The target is the large ribosomal subunit protein uL30 from Actinomycetota.

Target sequence: MSGKLKVRQVKSQIGGNQSQRETLRSLGLRRIGHEVIKEDRPEIRGMVQTVAHLVTVEAISAAEAEDVQPRRPKNQ

Starting antibody Fv, with each chain numbered sequentially: VH: QVQLLESGAELARPGASVKLSCKASGYTFTNYWMQWVRQRPGQGLEWIGAIDPSDGDTRYSQKFKGKATLTADTSSSTASMQLSSLASEDSAVYYCARGNNAMDYWGQGTSVTVSS VL: DIQMTQSPSSLSASLGGKVTITCKANQDIVFLLAWYQHKPGKGPRLLIYYADKLQSGISSRFSGSGSGRDYSFSISNLEPEDAATYYCLQHSNRLGTFGGGTKLEIK

Predicted structure:
């Protein structure tokens, strides 16, 4: 079973270039503190790396991903 | 300014326990994991574990399970590591470091010496 | 736990030169790898995070690259202050693992 990526936005997209803003939208990240669970695929890794300075990333197993729900952001 | 101030040097006998502290200032303590790292004399860096002060969640290297216990006190913005059943192999400099990813701010290190 | 193999364990280089250090993981760590500088008597200093992102305040003479299992770190235009021990750190499995370190001497 392929693992998953848990991605959390930790910095604002304000002041980012168009590629960075489009990438955050495509990942489903809408605001600071928002988390998403993504398939660990080459295109997702590329997208996450494009915005790497705006997010934190954790590799988690598929079993762990099923136990995790999207959460309200932690305080900055 | 972000500062991590570690407790002073420790001298212990084999079999004893010590508790190291790391007082954080200059940022919101509960927003960042606190991680712990050691360096034995003549050796490289070893990752020990990490704690999320907001809820007490912990992660440990397999080597340090049963050896290290991490706690955090949000009222004093202090993370602590207890080392149990000390042996000569535990003589090292111990660092605390802040980071939800890579560790970006580090304490000055605490020397622990275990001697018979 | 993930294992990191860092090489070389030591190297010597001339001022103004360039060096490259590598780390290899025993499994895919995505790009979740950092590089640190450590000098005696000081805490380590973060140089590179997420394989290739330069930490704020760090000279662009430092660079990193890699993905998957294979990662490289380079220092260009070597200065006397670059004499130190360098470490990679992986953090992909919610645990950390340091490489064995590379002691750099400037001759």
């Amino acid at each position: 079973m392929s693992g998953k990526l848990k991605v959390r936005q930790v910095k604002s997209q304000i002041g980012g270039n168009q590629s960075q803003r489009e990438t955050l939208r495509s990942l489903g990240l809408r605001r600071i503190g928002h988390e998403v669970i993504k398939e660990d695929r080459p295109e997702i890794r590329g997208m996450v790396q494009t915005v790497a300075h705006l997010v934190t990333v954790e590799a988690i197993s598929a079993a762990e991903a099923e136990d995790v729900q999207p959460r309200r952001p932690k305080n900055q | 300014q972000v500062q991590l101030l570690e407790s002073g040097a420790e001298l212990a006998r084999p079999g004893a326990s010590v508790k190291l502290s790391c007082k954080a200032s200059g940022y919101t303590f509960t927003n960042y994991w606190m991680q712990w790292v050691r360096q034995r004399p003549g050796q490289g860096l070893e990752w020990i574990g990490a704690i999320d002060p907001s809820d007490g969640d912990t992660r440990y290297s397999q080597k340090f399970k049963g050896k290290a216990t991490l706690t955090a006190d949000t009222s004093s913005s202090t993370a602590s590591m207890q080392l149990s059943s000390l042996a000569s192999e535990d003589s090292a400099v111990y660092y605390c470091a802040r980071g939800n990813n890579a560790m970006d701010y580090w304490g000055q290190g605490t020397s622990v010496t275990v001697s018979s | 736990d993930i294992q990191m193999t860092q090489s070389p364990s030591s190297l010597s280089a001339s001022l103004g030169g360039k060096v490259t250090i590598t780390c290899k993981a025993n499994q895919d760590i995505v790009f979740l790898l950092a590089w640190y500088q450590h000098k005696p008597g000081k805490g380590p200093r973060l140089l590179i995070y997420y394989a290739d992102k330069l930490q704020s305040g760090i000279s662009s003479r430092f660079s990193g690259s890699g993905s998957g299992r294979d990662y490289s770190f380079s220092i260009s235009n070597l200065e006397p202050e670059d004499a130190a021990t360098y470490y990679c750190l992986q953090h992909s499995n919610r645990l950390g693992t340091f490489g064995g370190g590379t002691k750099l001497e400037i001759k």

Nothing here was tested in a lab, and all structures and changes in binding are a model's predictions.

Round 1 tries light-chain Y50K, which is predicted to diminish binding. The tyrosine, in CDR-L2, rests against the target's A52 and hydrogen-bonds to the backbone of its V55. With lysine, the model cannot place the antibody reliably. A flexible, charged chain is probably a poor substitute for a ring that offers both packing and a hydroxyl.

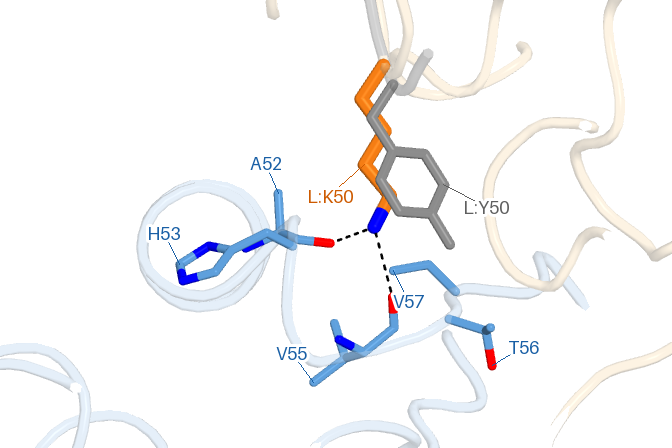
Light-chain Y50K near target A52 and V55, with the old side chain in gray, the new one in orange and target residues in blue. Dashes in these pictures mark polar contacts in a single prediction; some don't hold up in repeat predictions, and the text doesn't count them.

In round 2, light-chain S92E leaves predicted binding about the same. This CDR-L3 serine pairs backbone to backbone with target A59. Glutamate also bonds to that backbone, but lies against the like-charged target E58. The antibody shifts, gaining salt bridges from heavy-chain D52 and D55 to target K11 while losing packing at light-chain Y50 and R94. Gains and losses may cancel, and the mutation is not kept.

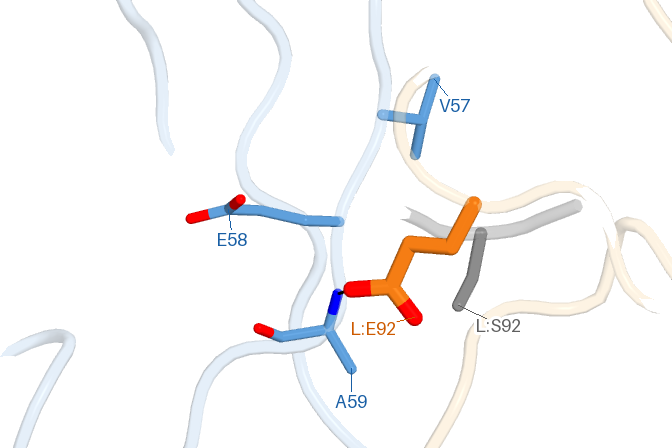
Light-chain S92E beside target E58 and A59, with the old binder laid onto the new pose.

Round 3 combines light-chain F31G/S92N/N93H and gives a poorer predicted binder, with no dependable pose. In the running best, F31 in CDR-L1 covers the target's helical residues R45, V48 and Q49, while S92 bonds to target A59 and N93 grazes it. Losing the ring is a plausible cause, though the mutations cannot be judged separately.

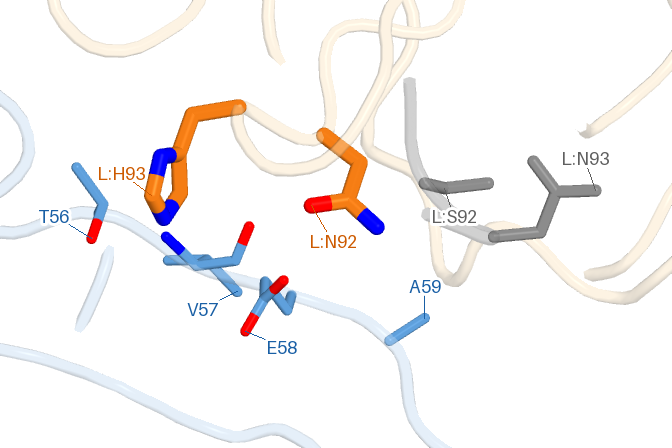
Light-chain S92N/N93H along target T56 to A59.

Light-chain R94N, in round 4, is computed to be unfavorable. The CDR-L3 arginine lies against target E58, and the docking becomes uncertain without it. Asparagine is shorter and neutral, so it may lack both the reach and the charge to suit that glutamate.

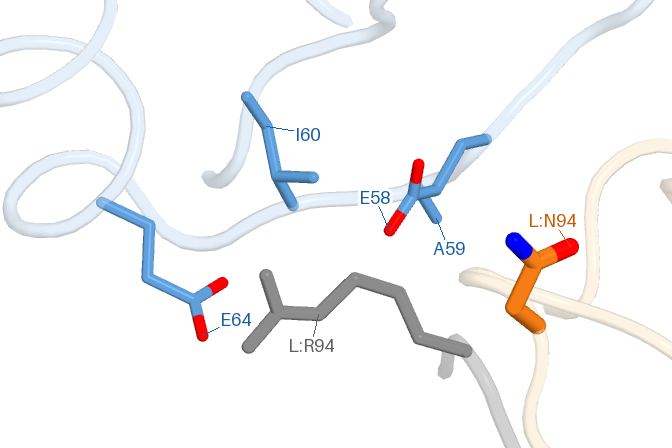
Light-chain R94N near target E58, with the variant laid onto the earlier pose.

Round 5 makes light-chain V30G, which is predicted to diminish binding sharply. The CDR-L1 valine leans on target R45, and no convincing complex emerges once it is gone. Glycine removes a nonpolar surface and may also loosen the loop that carries light-chain F31.

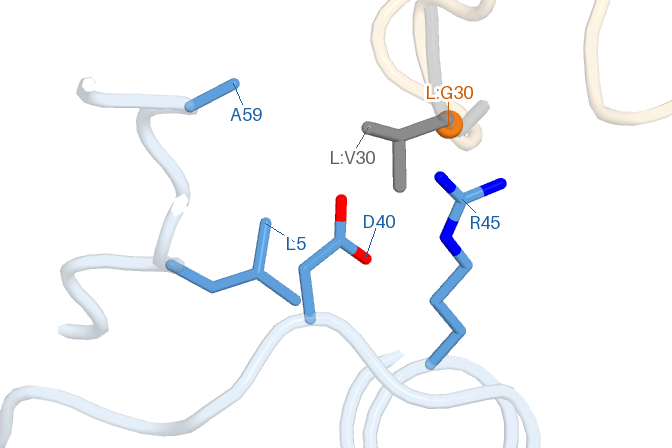
Light-chain V30G near target L5 and R45, with the variant laid onto the earlier pose.

Round 6 joins heavy-chain R59Q to light-chain D28R/F31K, making a far poorer predicted binder. Heavy-chain R59 normally forms a salt bridge with target E58, and light-chain D28 does so with target R45. The variant has no trustworthy pose, but it removes both charge pairings and the F31 ring. Its new positive charges could also repel target R45.

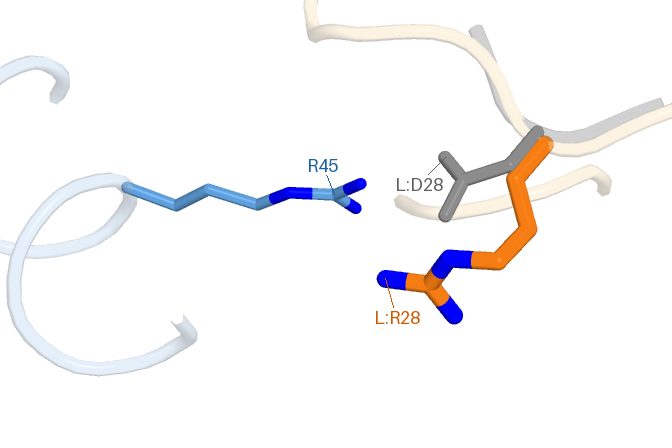
Light-chain D28R beside target R45, with the variant laid onto the earlier pose.

In round 7, light-chain D28Y is computed to be unfavorable. In place of the salt bridge to target R45, tyrosine lies on the target's M1, S2 and G3 and bonds to the G3 backbone. The antibody moves, picking up contacts with target K11 but losing the packing of light-chain Y50 on target A52 and the backbone bond of light-chain S92. The new contacts apparently do not repay those losses, and the starting design remains the running best.

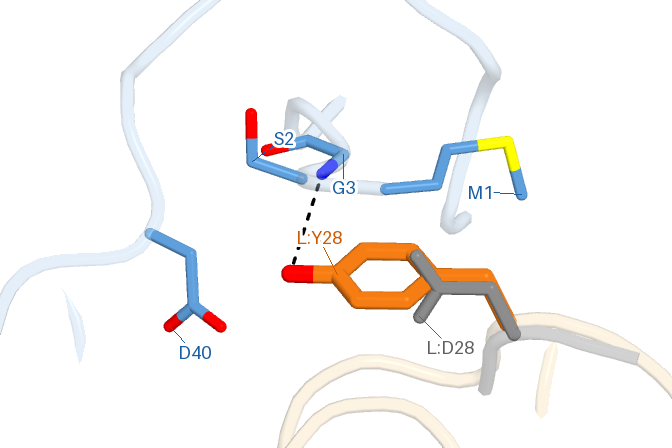
Light-chain D28Y near target M1, S2 and G3, with the old binder laid onto the new pose.

Round 8 brings heavy-chain W33L/N100Y together with light-chain K53N, and the set is predicted to boost binding. Heavy-chain position 33 has no lasting target contact before or after. In CDR-H3, where N100 had none either, tyrosine reaches target T56 and hydrogen-bonds to target R8. Light-chain K53 only brushed the target's Q49 and A52, whereas asparagine hydrogen-bonds to Q49.

Nearby, light-chain Y49 settles on target A52 and H53, and the light-chain Y50 backbone bonds to target Q49. A closer fit to both strand and helix could explain the gain, and all three mutations enter the running best.

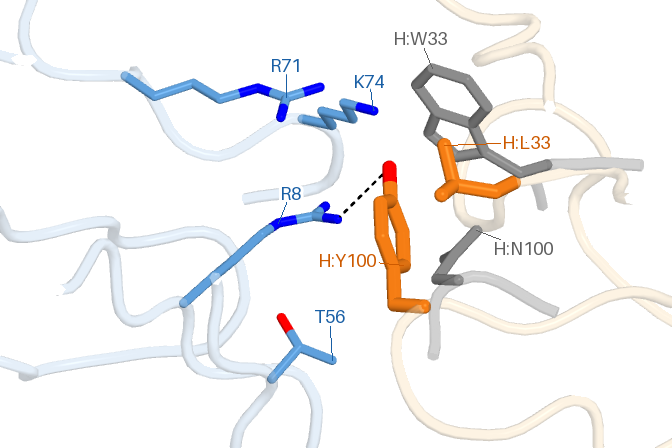
Heavy-chain W33L/N100Y with target R8, T56, R71 and K74.

Heavy-chain N31D/Y100F/N101D, in round 9, yields a poorer predicted binder. Position 31 loses a faint contact with target N75. Phenylalanine stays on target T56 but cannot hydrogen-bond to target R8, while D101 keeps its own T56 contact and adds a bond to the target's V57 backbone. These contacts do not clearly explain the decline, though taking a new carboxylate out of water may be costly.

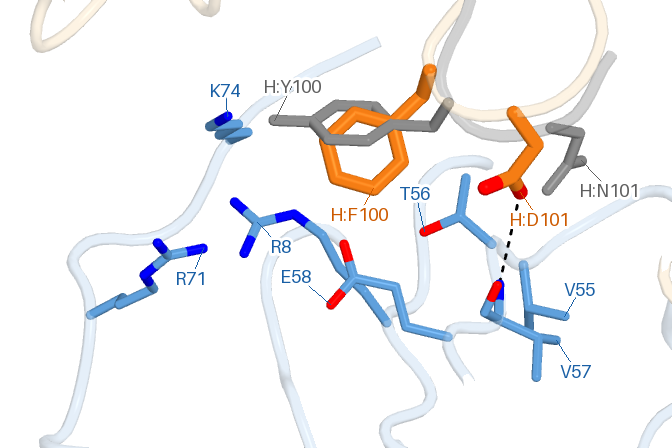
Heavy-chain Y100F/N101D near target R8, T56 and V57.

Round 10 tests heavy-chain T30A/Y100M with light-chain L32Q, a combination predicted to diminish binding. The antibody docks differently, with methionine on target H53 instead of the tyrosine's partners, R8 and T56. Light-chain L32 packed against target V57, which glutamine hardly reaches, and heavy-chain position 30 stays unengaged. Losing either the ring or the nonpolar leucine could be responsible.

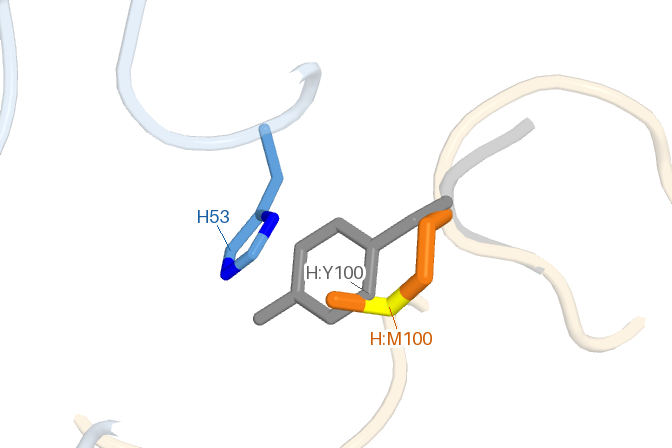
Heavy-chain Y100M near target H53, with the old binder laid onto the new pose.

Round 11 takes heavy-chain Y100F alone, and it is computed to be roughly neutral. Phenylalanine gives up the hydrogen bond to target R8 and lies against target V10 and T56. The hydroxyl therefore seems dispensable, which points toward one or both aspartates as the trouble in round 9. The running best keeps tyrosine.

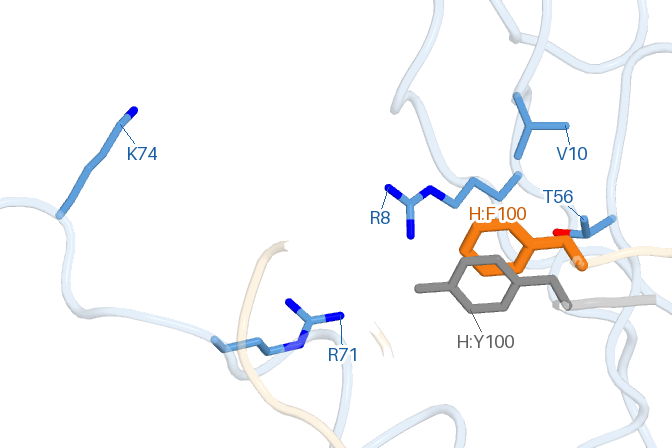
Heavy-chain Y100F among target R8, V10 and T56.

With light-chain F31T, round 12 produces a far poorer predicted binder that the model cannot dock with confidence. This time the ring spanning target R45, V48 and Q49 is the only thing changed. Threonine is probably too small to cover the valine and the nonpolar stems of its neighbors on the helix.

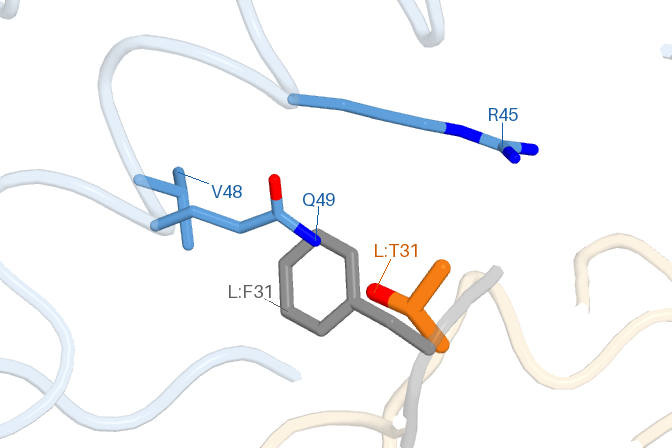
Light-chain F31T facing target R45, V48 and Q49.

Round 13 pairs heavy-chain Y100N with light-chain F31Y/Y49L and is computed to be strongly unfavorable. Asparagine sits on target V10 and T56 without the bond to R8. Light-chain Y31 keeps target R45 but loses V48 and Q49, and leucine at framework position 49 lets go of target A52 and H53.

As the pose shifts, the heavy chain gains contacts with target K11 and R8, but light-chain D28 and V30 leave target R45, and light-chain Y50 loses its bond to target Q49. This broad retreat from the helix likely outweighs the gains.

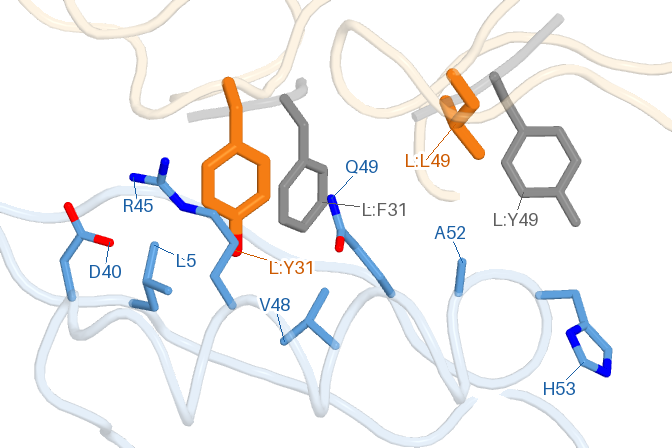
Light-chain F31Y/Y49L along target R45, V48, Q49, A52 and H53.

Light-chain D52S, in round 14, is predicted to boost binding and joins the running best. Aspartate and serine at this CDR-L2 position both merely skim target Q49, so the contacts offer no explanation. A small neutral residue may simply be easier to accommodate at the edge of the interface.

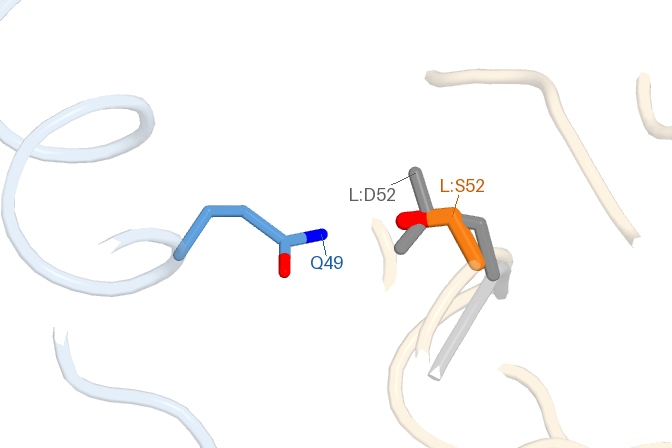
Light-chain D52S beside target Q49.

Round 15 applies light-chain S52D/N53K/S92G, which is predicted to diminish binding greatly. Lysine lies on target Q49 and A52 but lacks the asparagine's hydrogen bond to Q49, and the bond from the light-chain Y50 backbone goes too. Positions 52 and 92 have only glancing contacts before and after. Undoing D52S probably contributes, as may the lost bonds and a more flexible CDR-L3.

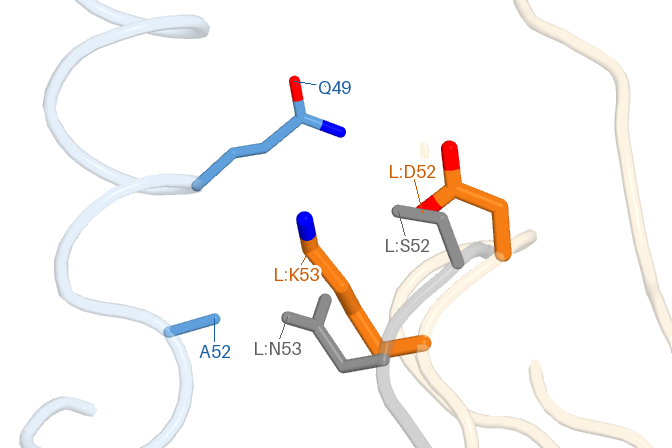
Light-chain S52D/N53K near target Q49 and A52.

In round 16, heavy-chain N101S makes essentially no difference to predicted binding. By now this CDR-H3 asparagine is only loosely in touch with target T56 and V57, and serine behaves likewise. The running best is unchanged.

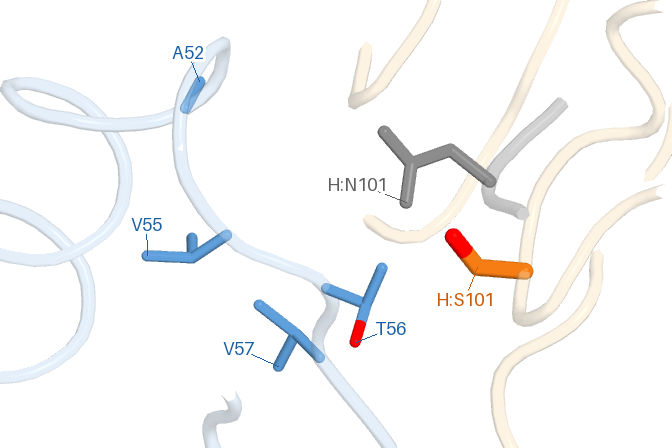
Heavy-chain N101S near target T56 and V57.

Round 17 combines heavy-chain D52E/N101S with light-chain S92F, giving a better predicted binder that becomes the running best. Heavy-chain D52 in CDR-H2 had no stable partner at this stage, but the longer glutamate forms a salt bridge with target R71, despite lying near target E58. S101 now bonds to the target's V57 backbone. Phenylalanine covers target A59 and S61, where serine only grazed A59.

Heavy-chain T30 and N31 also bond to target R71, and heavy-chain Y100 gains packing on target E58, while light-chain L32 leaves target V57. Since N101S was neutral alone, the gain probably depends on one or both of its companions.

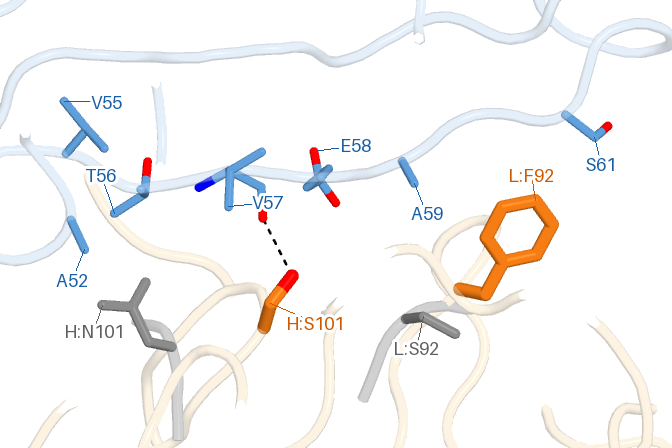
Heavy-chain N101S and light-chain S92F with target V57, A59 and S61.

Round 18 tries heavy-chain N31D/Y100L with light-chain F31Y, and the result is computed to be strongly unfavorable. In the running best, N31 hydrogen-bonds to target R8 and R71, Y100 rests on target T56 and E58, and F31 covers the helix. The variant's placement is too uncertain to read new contacts. F31Y also featured in round 13, so its hydroxyl may fit badly, but it is never tested alone.

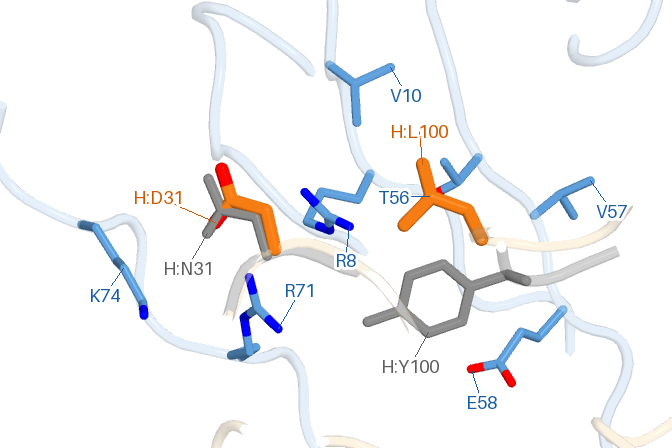
Heavy-chain N31D/Y100L near target R8, T56, E58 and R71, with the variant laid onto the earlier pose.

The overall best is the design from round 17, a far better predicted binder than the start, with a confidently modelled interface. It carries heavy-chain W33L/D52E/N100Y/N101S and light-chain D52S/K53N/S92F.

Final design: VH: QVQLLESGAELARPGASVKLSCKASGYTFTNYLMQWVRQRPGQGLEWIGAIEPSDGDTRYSQKFKGKATLTADTSSSTASMQLSSLASEDSAVYYCARGYSAMDYWGQGTSVTVSS VL: DIQMTQSPSSLSASLGGKVTITCKANQDIVFLLAWYQHKPGKGPRLLIYYASNLQSGISSRFSGSGSGRDYSFSISNLEPEDAATYYCLQHFNRLGTFGGGTKLEIK

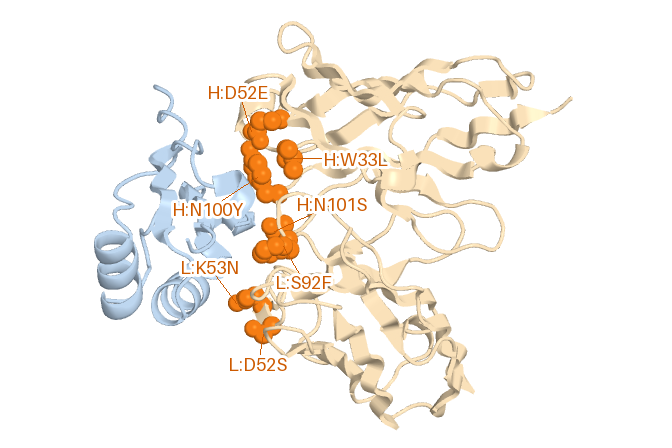
The final complex, with the target in pale blue, the binder in pale orange and side chains that differ from the start as orange spheres.

The predictions favor a binder whose light chain fits closely to the target helix from R45 to H53. The clearest needs are a nonpolar side chain at light-chain V30 and a phenyl ring at F31. Single mutations also support an acid at light-chain D28 facing target R45, tyrosine at Y50, a small neutral residue at position 52 and, over by target E58, arginine at R94.

Other preferences rest on combined mutations and are less certain. On the light chain they are an aromatic Y49, an N53 that hydrogen-bonds to target Q49, and F92 over target A59 and S61. On the heavy chain they are tyrosine or phenylalanine at position 100 on target T56, a small polar residue at 101, and charge pairings from E52 to target R71 and from R59 to target E58.

The predictions argue against shrinking light-chain V30 or F31, putting lysine at light-chain position 50 and, more tentatively, placing positive charge near target R45. New contacts with target K11 never come with a predicted gain when the antibody shifts and loosens its hold on the helix to make them.